# Side-chain replacements in a nanobody against a Nocardiaceae carrier domain

The starting design was a nanobody (VHH) modelled against a largely helical surface of a carrier domain-containing protein from Nocardiaceae. All structures and binding effects described here are computed estimates and await experimental confirmation.

Target sequence, possibly one domain of the protein: MTASNRSSSSPGQSRTQTHSRVQPTDHSDGEQRNMSKQRMATTITSFWERALGEENLTLDDNFFDLGGDSLTAAKILALIQREYGLQAELHLIFNNPTIEEFVEAVDEELAGVAPRGEDA

Starting binder sequence: EVQLVESGGGLVQPGGSLTLSCAASGFTISGYDDAWYRQAPGKKRELVAYINTGNIKIYMKSVKGRFTISRDNAKNSVYLQMNSLRAEDTAVYYCAADDEPRARVYWGQGTLVTVSS

Structure prediction before any mutation:
């Protein structure tokens, strides 16, 4: 067996791409989920930048402070629906007005978990 | 000479239905994001419905399930089907086309919808 490389000192053998070893098992789901989460934040930030006419936005930026209105919200939600298939309503962004909050709300909807405001 | 011309407004009873039309001239409606807005007396204009070039539709919460935005490319027109009308739907309705490359929204002149007993 191949336990020959259990040397605990990380010998720089941290294979950055181990997914090609087990192609049929699609271990890419876990890797893709993690990278998809990072890419989701980057992608959603770009949707906000485009819709709001801004650049270099960060996770703390607030939709309303940036001059967001219902048109810009509708543009963002349409981009979300195209990219992720999520049919979201305007209140998803209004109730989650920072990029960080909105990314979390979208991620929760895609995972089938109710968003934070599901108590009503 | 880009123009949007709304029609189909009028007086209707609560619970009734109305179809608004927006005919575009001077450009091809399917190349733009389109929207319906409304403005009640003394209030700010608000988005009612939005449709992008890929036919993804977004509605304000109070009209979702009652109103439907659609586009007919052969007639170069956008429509708003309004069902189950309520008094609070009384407003002037405006068609809009978003020319994103020029950072400009084109507006129609509006059509009045009055919902009253």
């Amino acid at each position: 067996m191949t336990a020959s490389n259990r040397s605990s000192s990380s010998p720089g053998q941290s294979r950055t791409q181990t997914h090609s070893r087990v192609q049929p098992t699609d271990h890419s789901d876990g890797e893709q989920r993690n990278m998809s989460k990072q890419r989701m934040a980057t992608t959603i930030t770009s949707f906000w930048e485009r819709a709001l006419g801004e650049e270099n936005l960060t996770l703390d930026d607030n939709f309303f402070d940036l001059g967001g209105d219902s048109l810009t919200a509708a543009k963002i939600l349409a981009l979300i629906q195209r990219e992720y298939g999520l049919q979201a309503e305007l209140h998803l962004i209004f109730n989650n007005p920072t990029i960080e909050e909105f990314v979390e709300a979208v991620d929760e909807e895609l995972a089938g978990v109710a968003p934070r405001g599901e108590d009503a | 000479e880009v123009q949007l011309v709304e029609s189909g407004g009028g007086l209707v009873q609560p619970g009734g239905s109305l179809t608004l039309s927006c005919a575009a001239s001077g450009f091809t409606i399917s190349g733009y994001d389109d929207a319906w807005y409304r403005q009640a007396p003394g209030k700010k204009r608000e988005l009612v419905a939005y449709i992008n070039t890929g036919n993804i539709k977004i509605y304000m919460k109070s009209v979702k399930g009652r109103f439907t935005i659609s586009r007919d490319n052969a007639k170069n027109s956008v429509y708003l089907q309004m069902n189950s009308l309520r008094a609070e739907d009384t407003a002037v309705y405006y068609c809009a086309a978003d020319d994103e490359p020029r950072a400009r929204v084109y507006w129609g002149q509006g059509t009045l919808v009055t919902v009253s007993s």

Residues are numbered sequentially along each chain, not by an antibody scheme. In the binder's CDR2, Y50 lay against target L71, A74 and K75, I56 against target A78, Q81 and R82, and I58 against target A74, L77 and L90. From the framework, L47 rested on target S70 and K64 formed a salt bridge with target E89. CDR3 contributed a salt bridge from D98 to target K75. Each trial made replacements in the best binder so far, the incumbent, and was compared with it.

## Trial 1: I58→L and D98→Q

Predicted affinity after I58→L and D98→Q was greatly reduced, and the variant could not be placed reliably on the target. Leucine moved the branch point of the side chain that had fitted target A74, L77 and L90, while glutamine removed the charge paired with target K75. Either replacement could have been responsible.

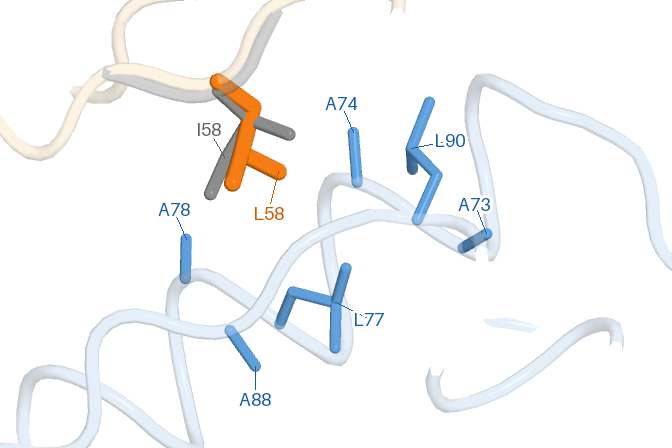
I58→L laid onto the earlier pose near target A74, L77, A78 and L90, with the old side chain gray, the new one orange and target residues blue. Dashes in these pictures mark polar contacts in a single prediction; the text counts only contacts that most of the models share.

## Trial 2: A103→G and V105→E

The variant carrying A103→G and V105→E was predicted to bind more strongly and became the incumbent. CDR3 position 103 had no stable target contact before or after, and position 105 only grazed target L71 as either valine or glutamate. These contacts did not explain the gain.

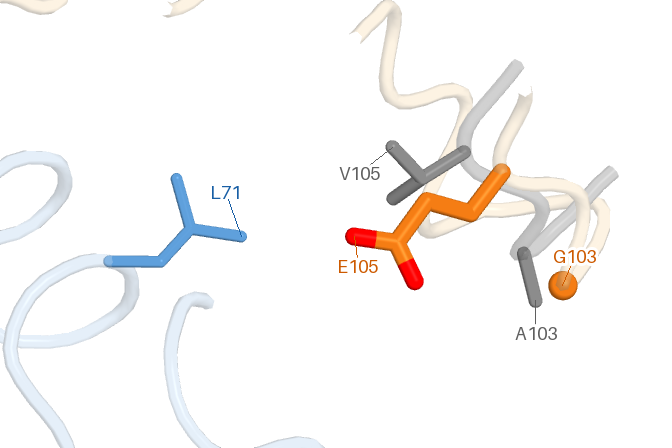
A103→G and V105→E, with target L71.

## Trial 3: Y50→I and E105→I

With Y50→I and E105→I in place, the binder was predicted to fall far short of the incumbent. No dependable pose emerged. Losing the aromatic ring that had covered target L71, A74 and K75 seemed a likelier cause than altering the marginal contact at binder position 105, although the two were not separated.

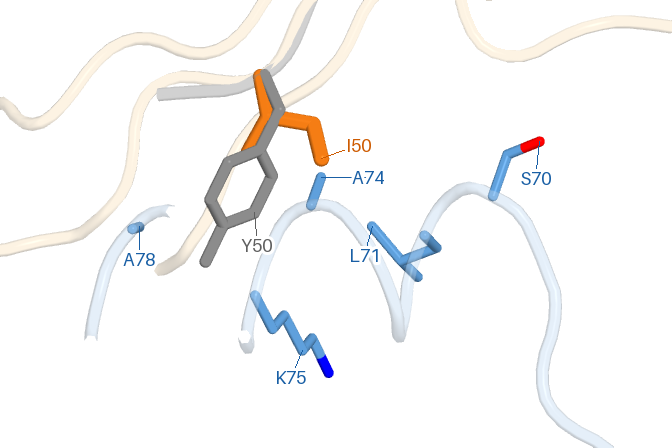
Y50→I laid onto the earlier pose, near target L71, A74 and K75.

## Trial 4: N52→S

N52→S within CDR2 disfavored predicted binding. Both asparagine and serine only brushed target A78, but binder I58 lost the packing it made against that alanine in the incumbent. The asparagine may therefore have helped indirectly, by holding the loop in position.

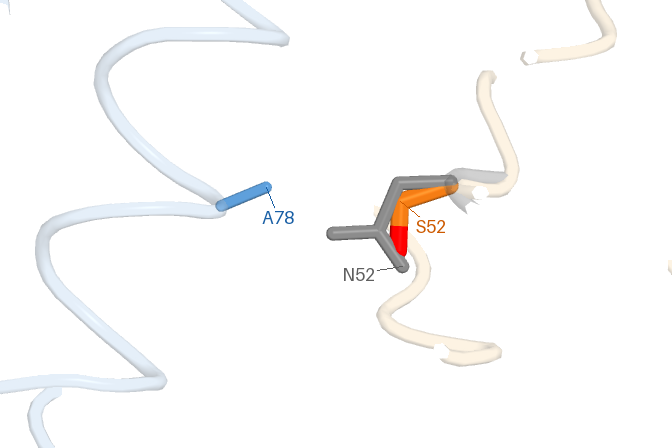
N52→S beside target A78, with the old binder laid onto the new pose.

## Trial 5: I58→Q

Computed affinity after I58→Q fell sharply. The isoleucine had occupied a nonpolar patch formed by target A74, L77, A78 and L90, whereas the variant had no well-defined binding mode. A polar amide is costly to bury without hydrogen-bond partners, which probably made glutamine unsuitable here.

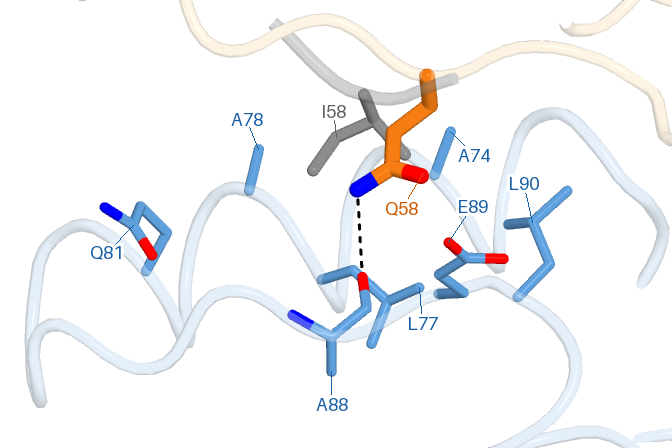
I58→Q among target A74, L77, A78 and L90.

## Trial 6: Y50→N and E100→L

The variant with Y50→N and E100→L was expected to bind far less strongly, and its placement was uncertain. Binder E100 had made no lasting target contact, whereas Y50 had spanned target L71, A74 and K75. A small, polar asparagine probably could not cover that surface, though the leucine may also have contributed.

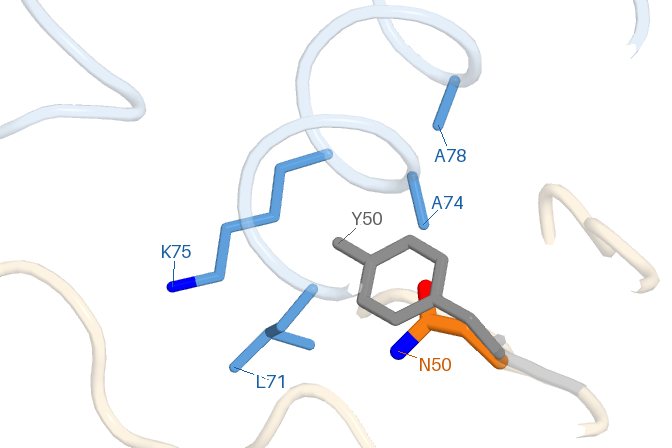
Y50→N laid onto the earlier pose, with target L71, A74, K75 and A78.

## Trial 7: D34→M and K57→A

With D34→M and K57→A in place, the binder was predicted to outbind the incumbent, and both replacements were carried forward. Position 34 in CDR1 had no consistent target contact in either form, and alanine at CDR2 position 57 gave up a faint contact with target Q81. The contacts offered no explanation, and neither replacement could be credited alone.

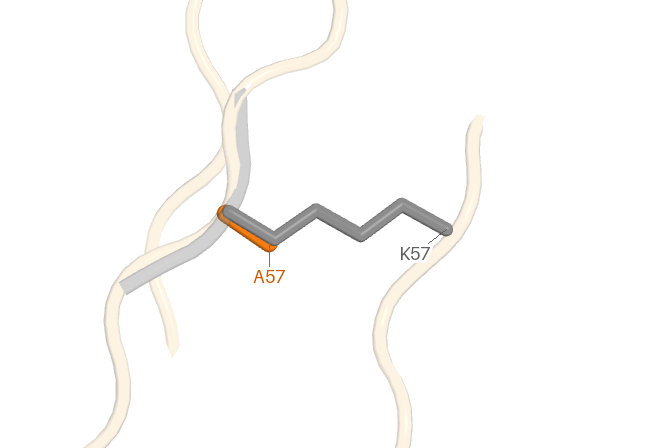
K57→A, with no target residue close enough to be drawn.

## Trial 8: D33→W and I58→Y

D33→W in CDR1 and I58→Y in CDR2 together strongly disfavored modelled binding, leaving no reliable pose. Tyrosine may have been too bulky for the space that isoleucine filled against target A74, L77 and A78. The tryptophan also replaced a small acidic residue at the edge of target K75, a second possible penalty.

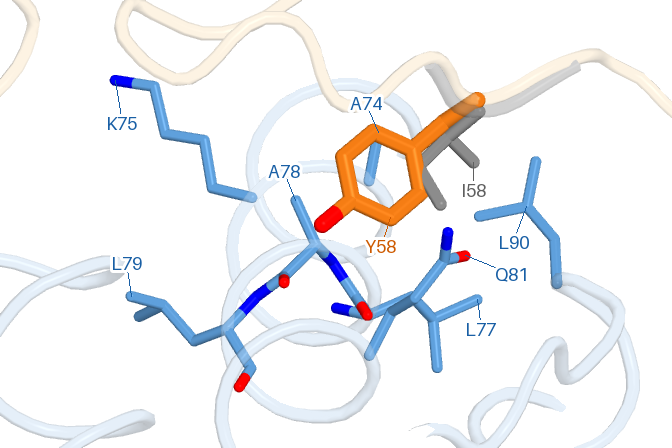
I58→Y laid onto the earlier pose, near target A74, L77, A78 and L90.

## Trial 9: T53→P

Predicted affinity after T53→P was essentially unchanged, and the incumbent was retained. Neither residue engaged the target steadily. This part of CDR2 apparently accepted the restricted backbone of proline without benefiting from it.

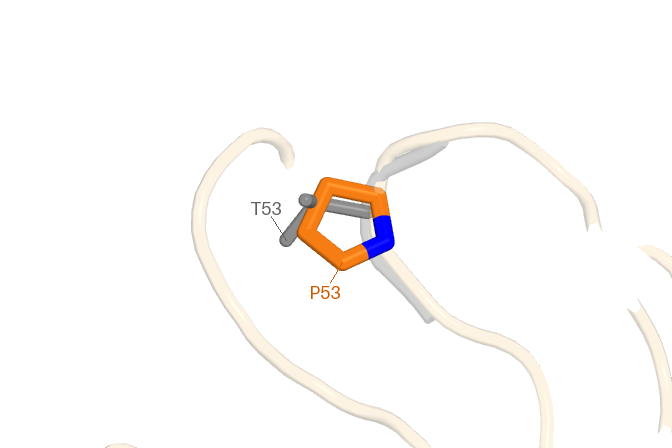
T53→P, with no target residue near enough to show.

## Trial 10: Y50→W

The Y50→W variant was predicted to bind much less strongly. Tryptophan kept the contacts with target A74 and K75 but exchanged L71 for A78. Elsewhere, binder Y59 gained a backbone-to-backbone hydrogen bond with target L90, and binder K61 came against target E89 and H91. The larger ring may have shifted the binder into a poorer fit, for which the added contacts did not compensate.

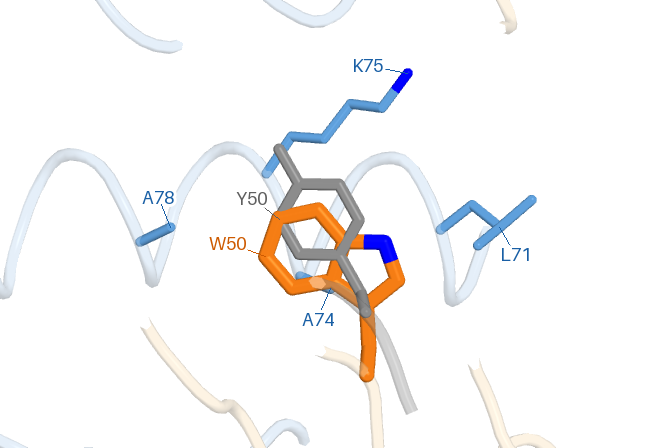
Y50→W with target L71, A74, K75 and A78.

## Trial 11: D33→Y and I58→V

With D33→Y and I58→V in place, the binder was computed to underperform the incumbent by a wide margin and could not be positioned with confidence. Valine, one carbon smaller than isoleucine, may have underfilled the patch at target A74, L77 and A78. Exchanging aspartate for a large ring beside target K75 could also have been responsible.

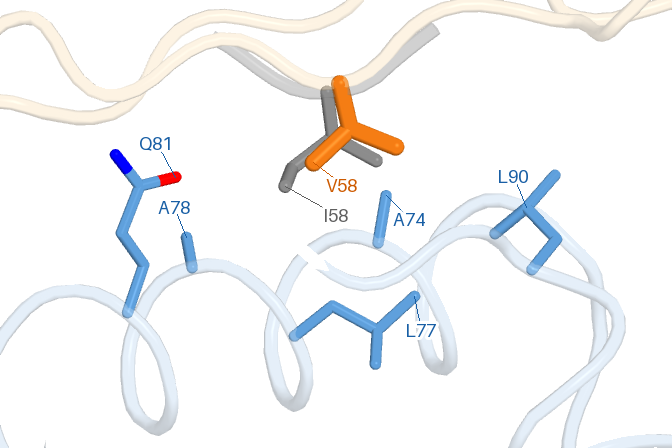
I58→V near target A74, L77, A78 and L90.

## Trial 12: R104→I

R104→I within CDR3 favored predicted binding, and the variant became the incumbent. Arginine had made no persistent target contact, whereas isoleucine settled against target L71. Because binder Y50 already touched that leucine, the replacement plausibly extended an existing hydrophobic cluster.

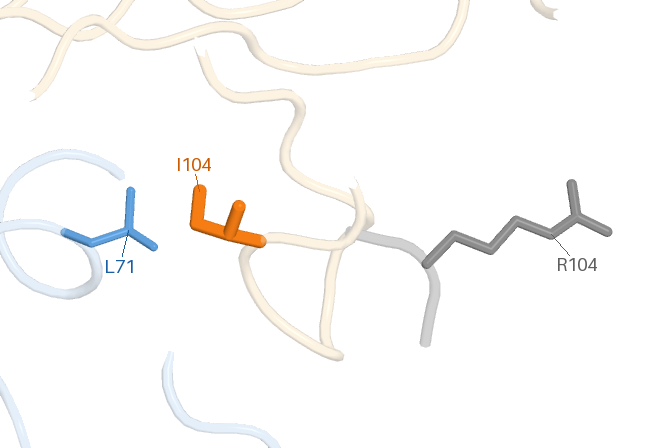
R104→I beside target L71, with the old binder laid onto the new pose.

## Trial 13: I58→M and Y59→I

Modelled affinity after I58→M and Y59→I was reduced. Methionine still met target A74, L77 and A78 but no longer L90, and binder position 59 lost its own light contact with that leucine. The flexible, nonpolar methionine seemed to fit the patch only in part, although either replacement could account for the decline.

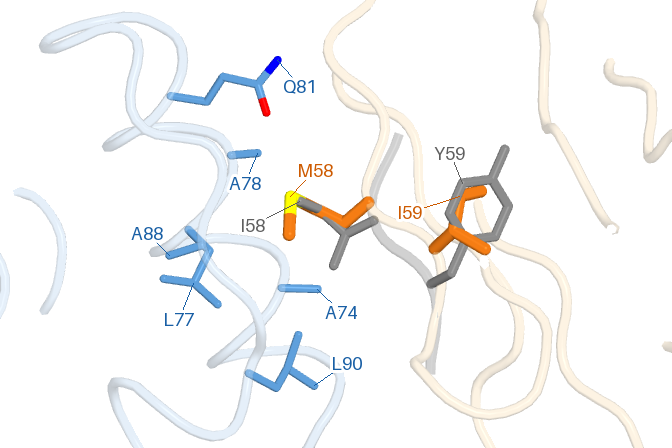
I58→M and Y59→I near target A74, L77, A78 and L90.

## Trial 14: Y50→W and D98→G

The variant combining Y50→W and D98→G was expected to bind far more weakly and yielded no trustworthy pose. Tryptophan alone had already been a poor substitute for the tyrosine on target L71, A74 and K75. Glycine additionally removed the carboxylate paired with target K75, at a cost that could not be isolated.

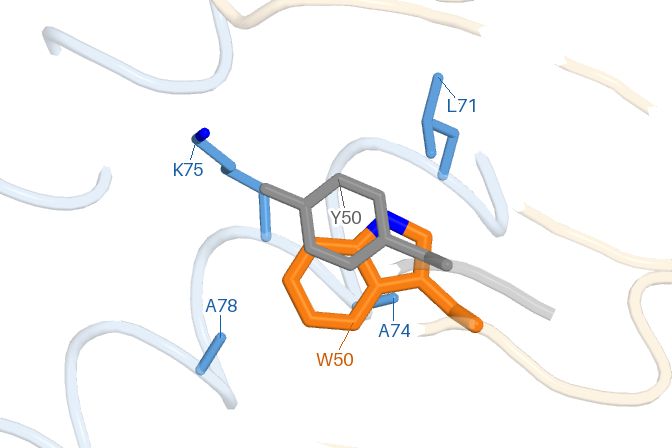
Y50→W beside target L71, A74, K75 and A78.

## Trial 15: G54→Q and I104→V

With G54→Q and I104→V in place, the binder roughly matched the incumbent in predicted binding, and neither replacement was kept. Unlike glycine, the CDR2 glutamine lay against target R82 and hydrogen-bonded to it, while binder P101 gained contact with target G53. The shorter valine, however, scarcely reached target L71, so gains and losses may have cancelled.

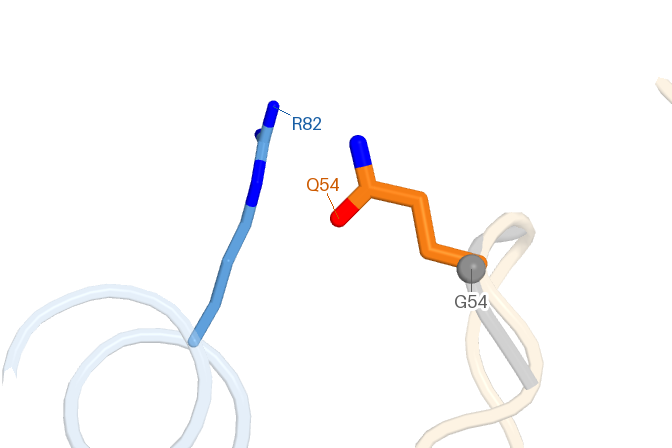
G54→Q with target R82.

## Trial 16: Y50→F

Y50→F within CDR2 had an approximately neutral influence on predicted binding, so tyrosine stayed. Phenylalanine preserved the contacts with target L71, A74 and K75, suggesting that the six-membered ring mattered and its hydroxyl added little.

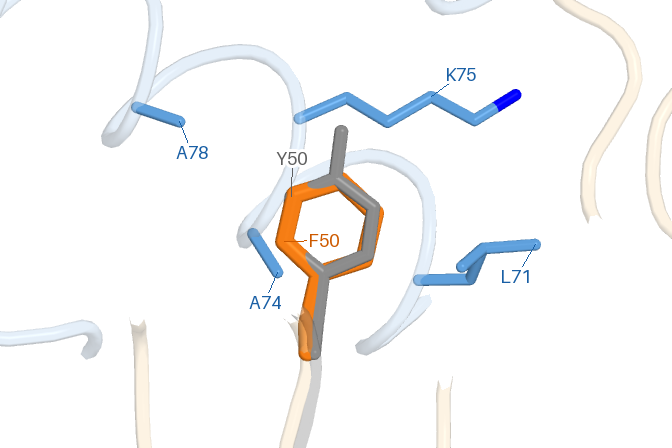
Y50→F with target L71, A74, K75 and A78.

## The final design and the preferences of the target

The best design overall was that of trial 12, which carried D34→M, K57→A, A103→G, R104→I and V105→E. It was predicted to bind far better than the starting design, with a confidently modelled interface.

Final binder sequence: EVQLVESGGGLVQPGGSLTLSCAASGFTISGYDMAWYRQAPGKKRELVAYINTGNIAIYMKSVKGRFTISRDNAKNSVYLQMNSLRAEDTAVYYCAADDEPRGIEYWGQGTLVTVSS

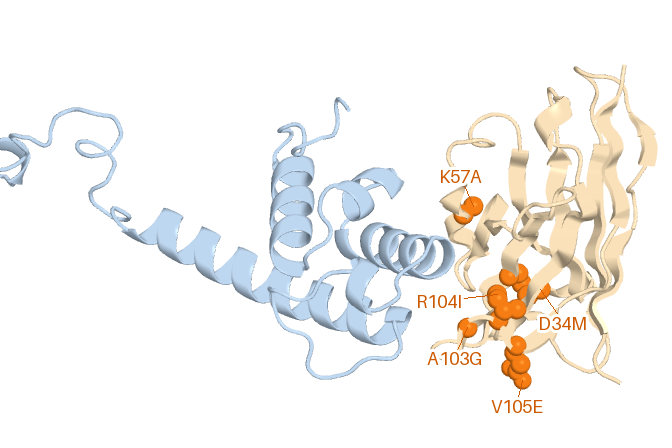
The final complex, with the target pale blue, the binder pale orange and side chains that differ from the start as orange spheres.

The predictions favored a closely fitted nonpolar core. In the binder, this meant tyrosine or phenylalanine at position 50 over target L71, A74 and K75, isoleucine at 58 against target A74, L77, A78 and L90, and isoleucine at 104 on target L71. Binder L47 on target S70, I56 on target A78, Q81 and R82, and M60 on target S70 and L90 completed the packing, but were never varied. Binder K64, D98 and E100 formed salt bridges with target E89, K75 and R50, respectively, suggesting that complementary charges suit these sites, although none was tested alone.

The predictions argued most directly against tryptophan at binder position 50, glutamine at 58 and, less severely, serine at 52. Non-aromatic residues at 50 and the other substitutes at 58 also fared poorly, though always alongside a second replacement. On this surface, the models appeared to reward side chains of matching size and shape more than added bulk or additional contacts.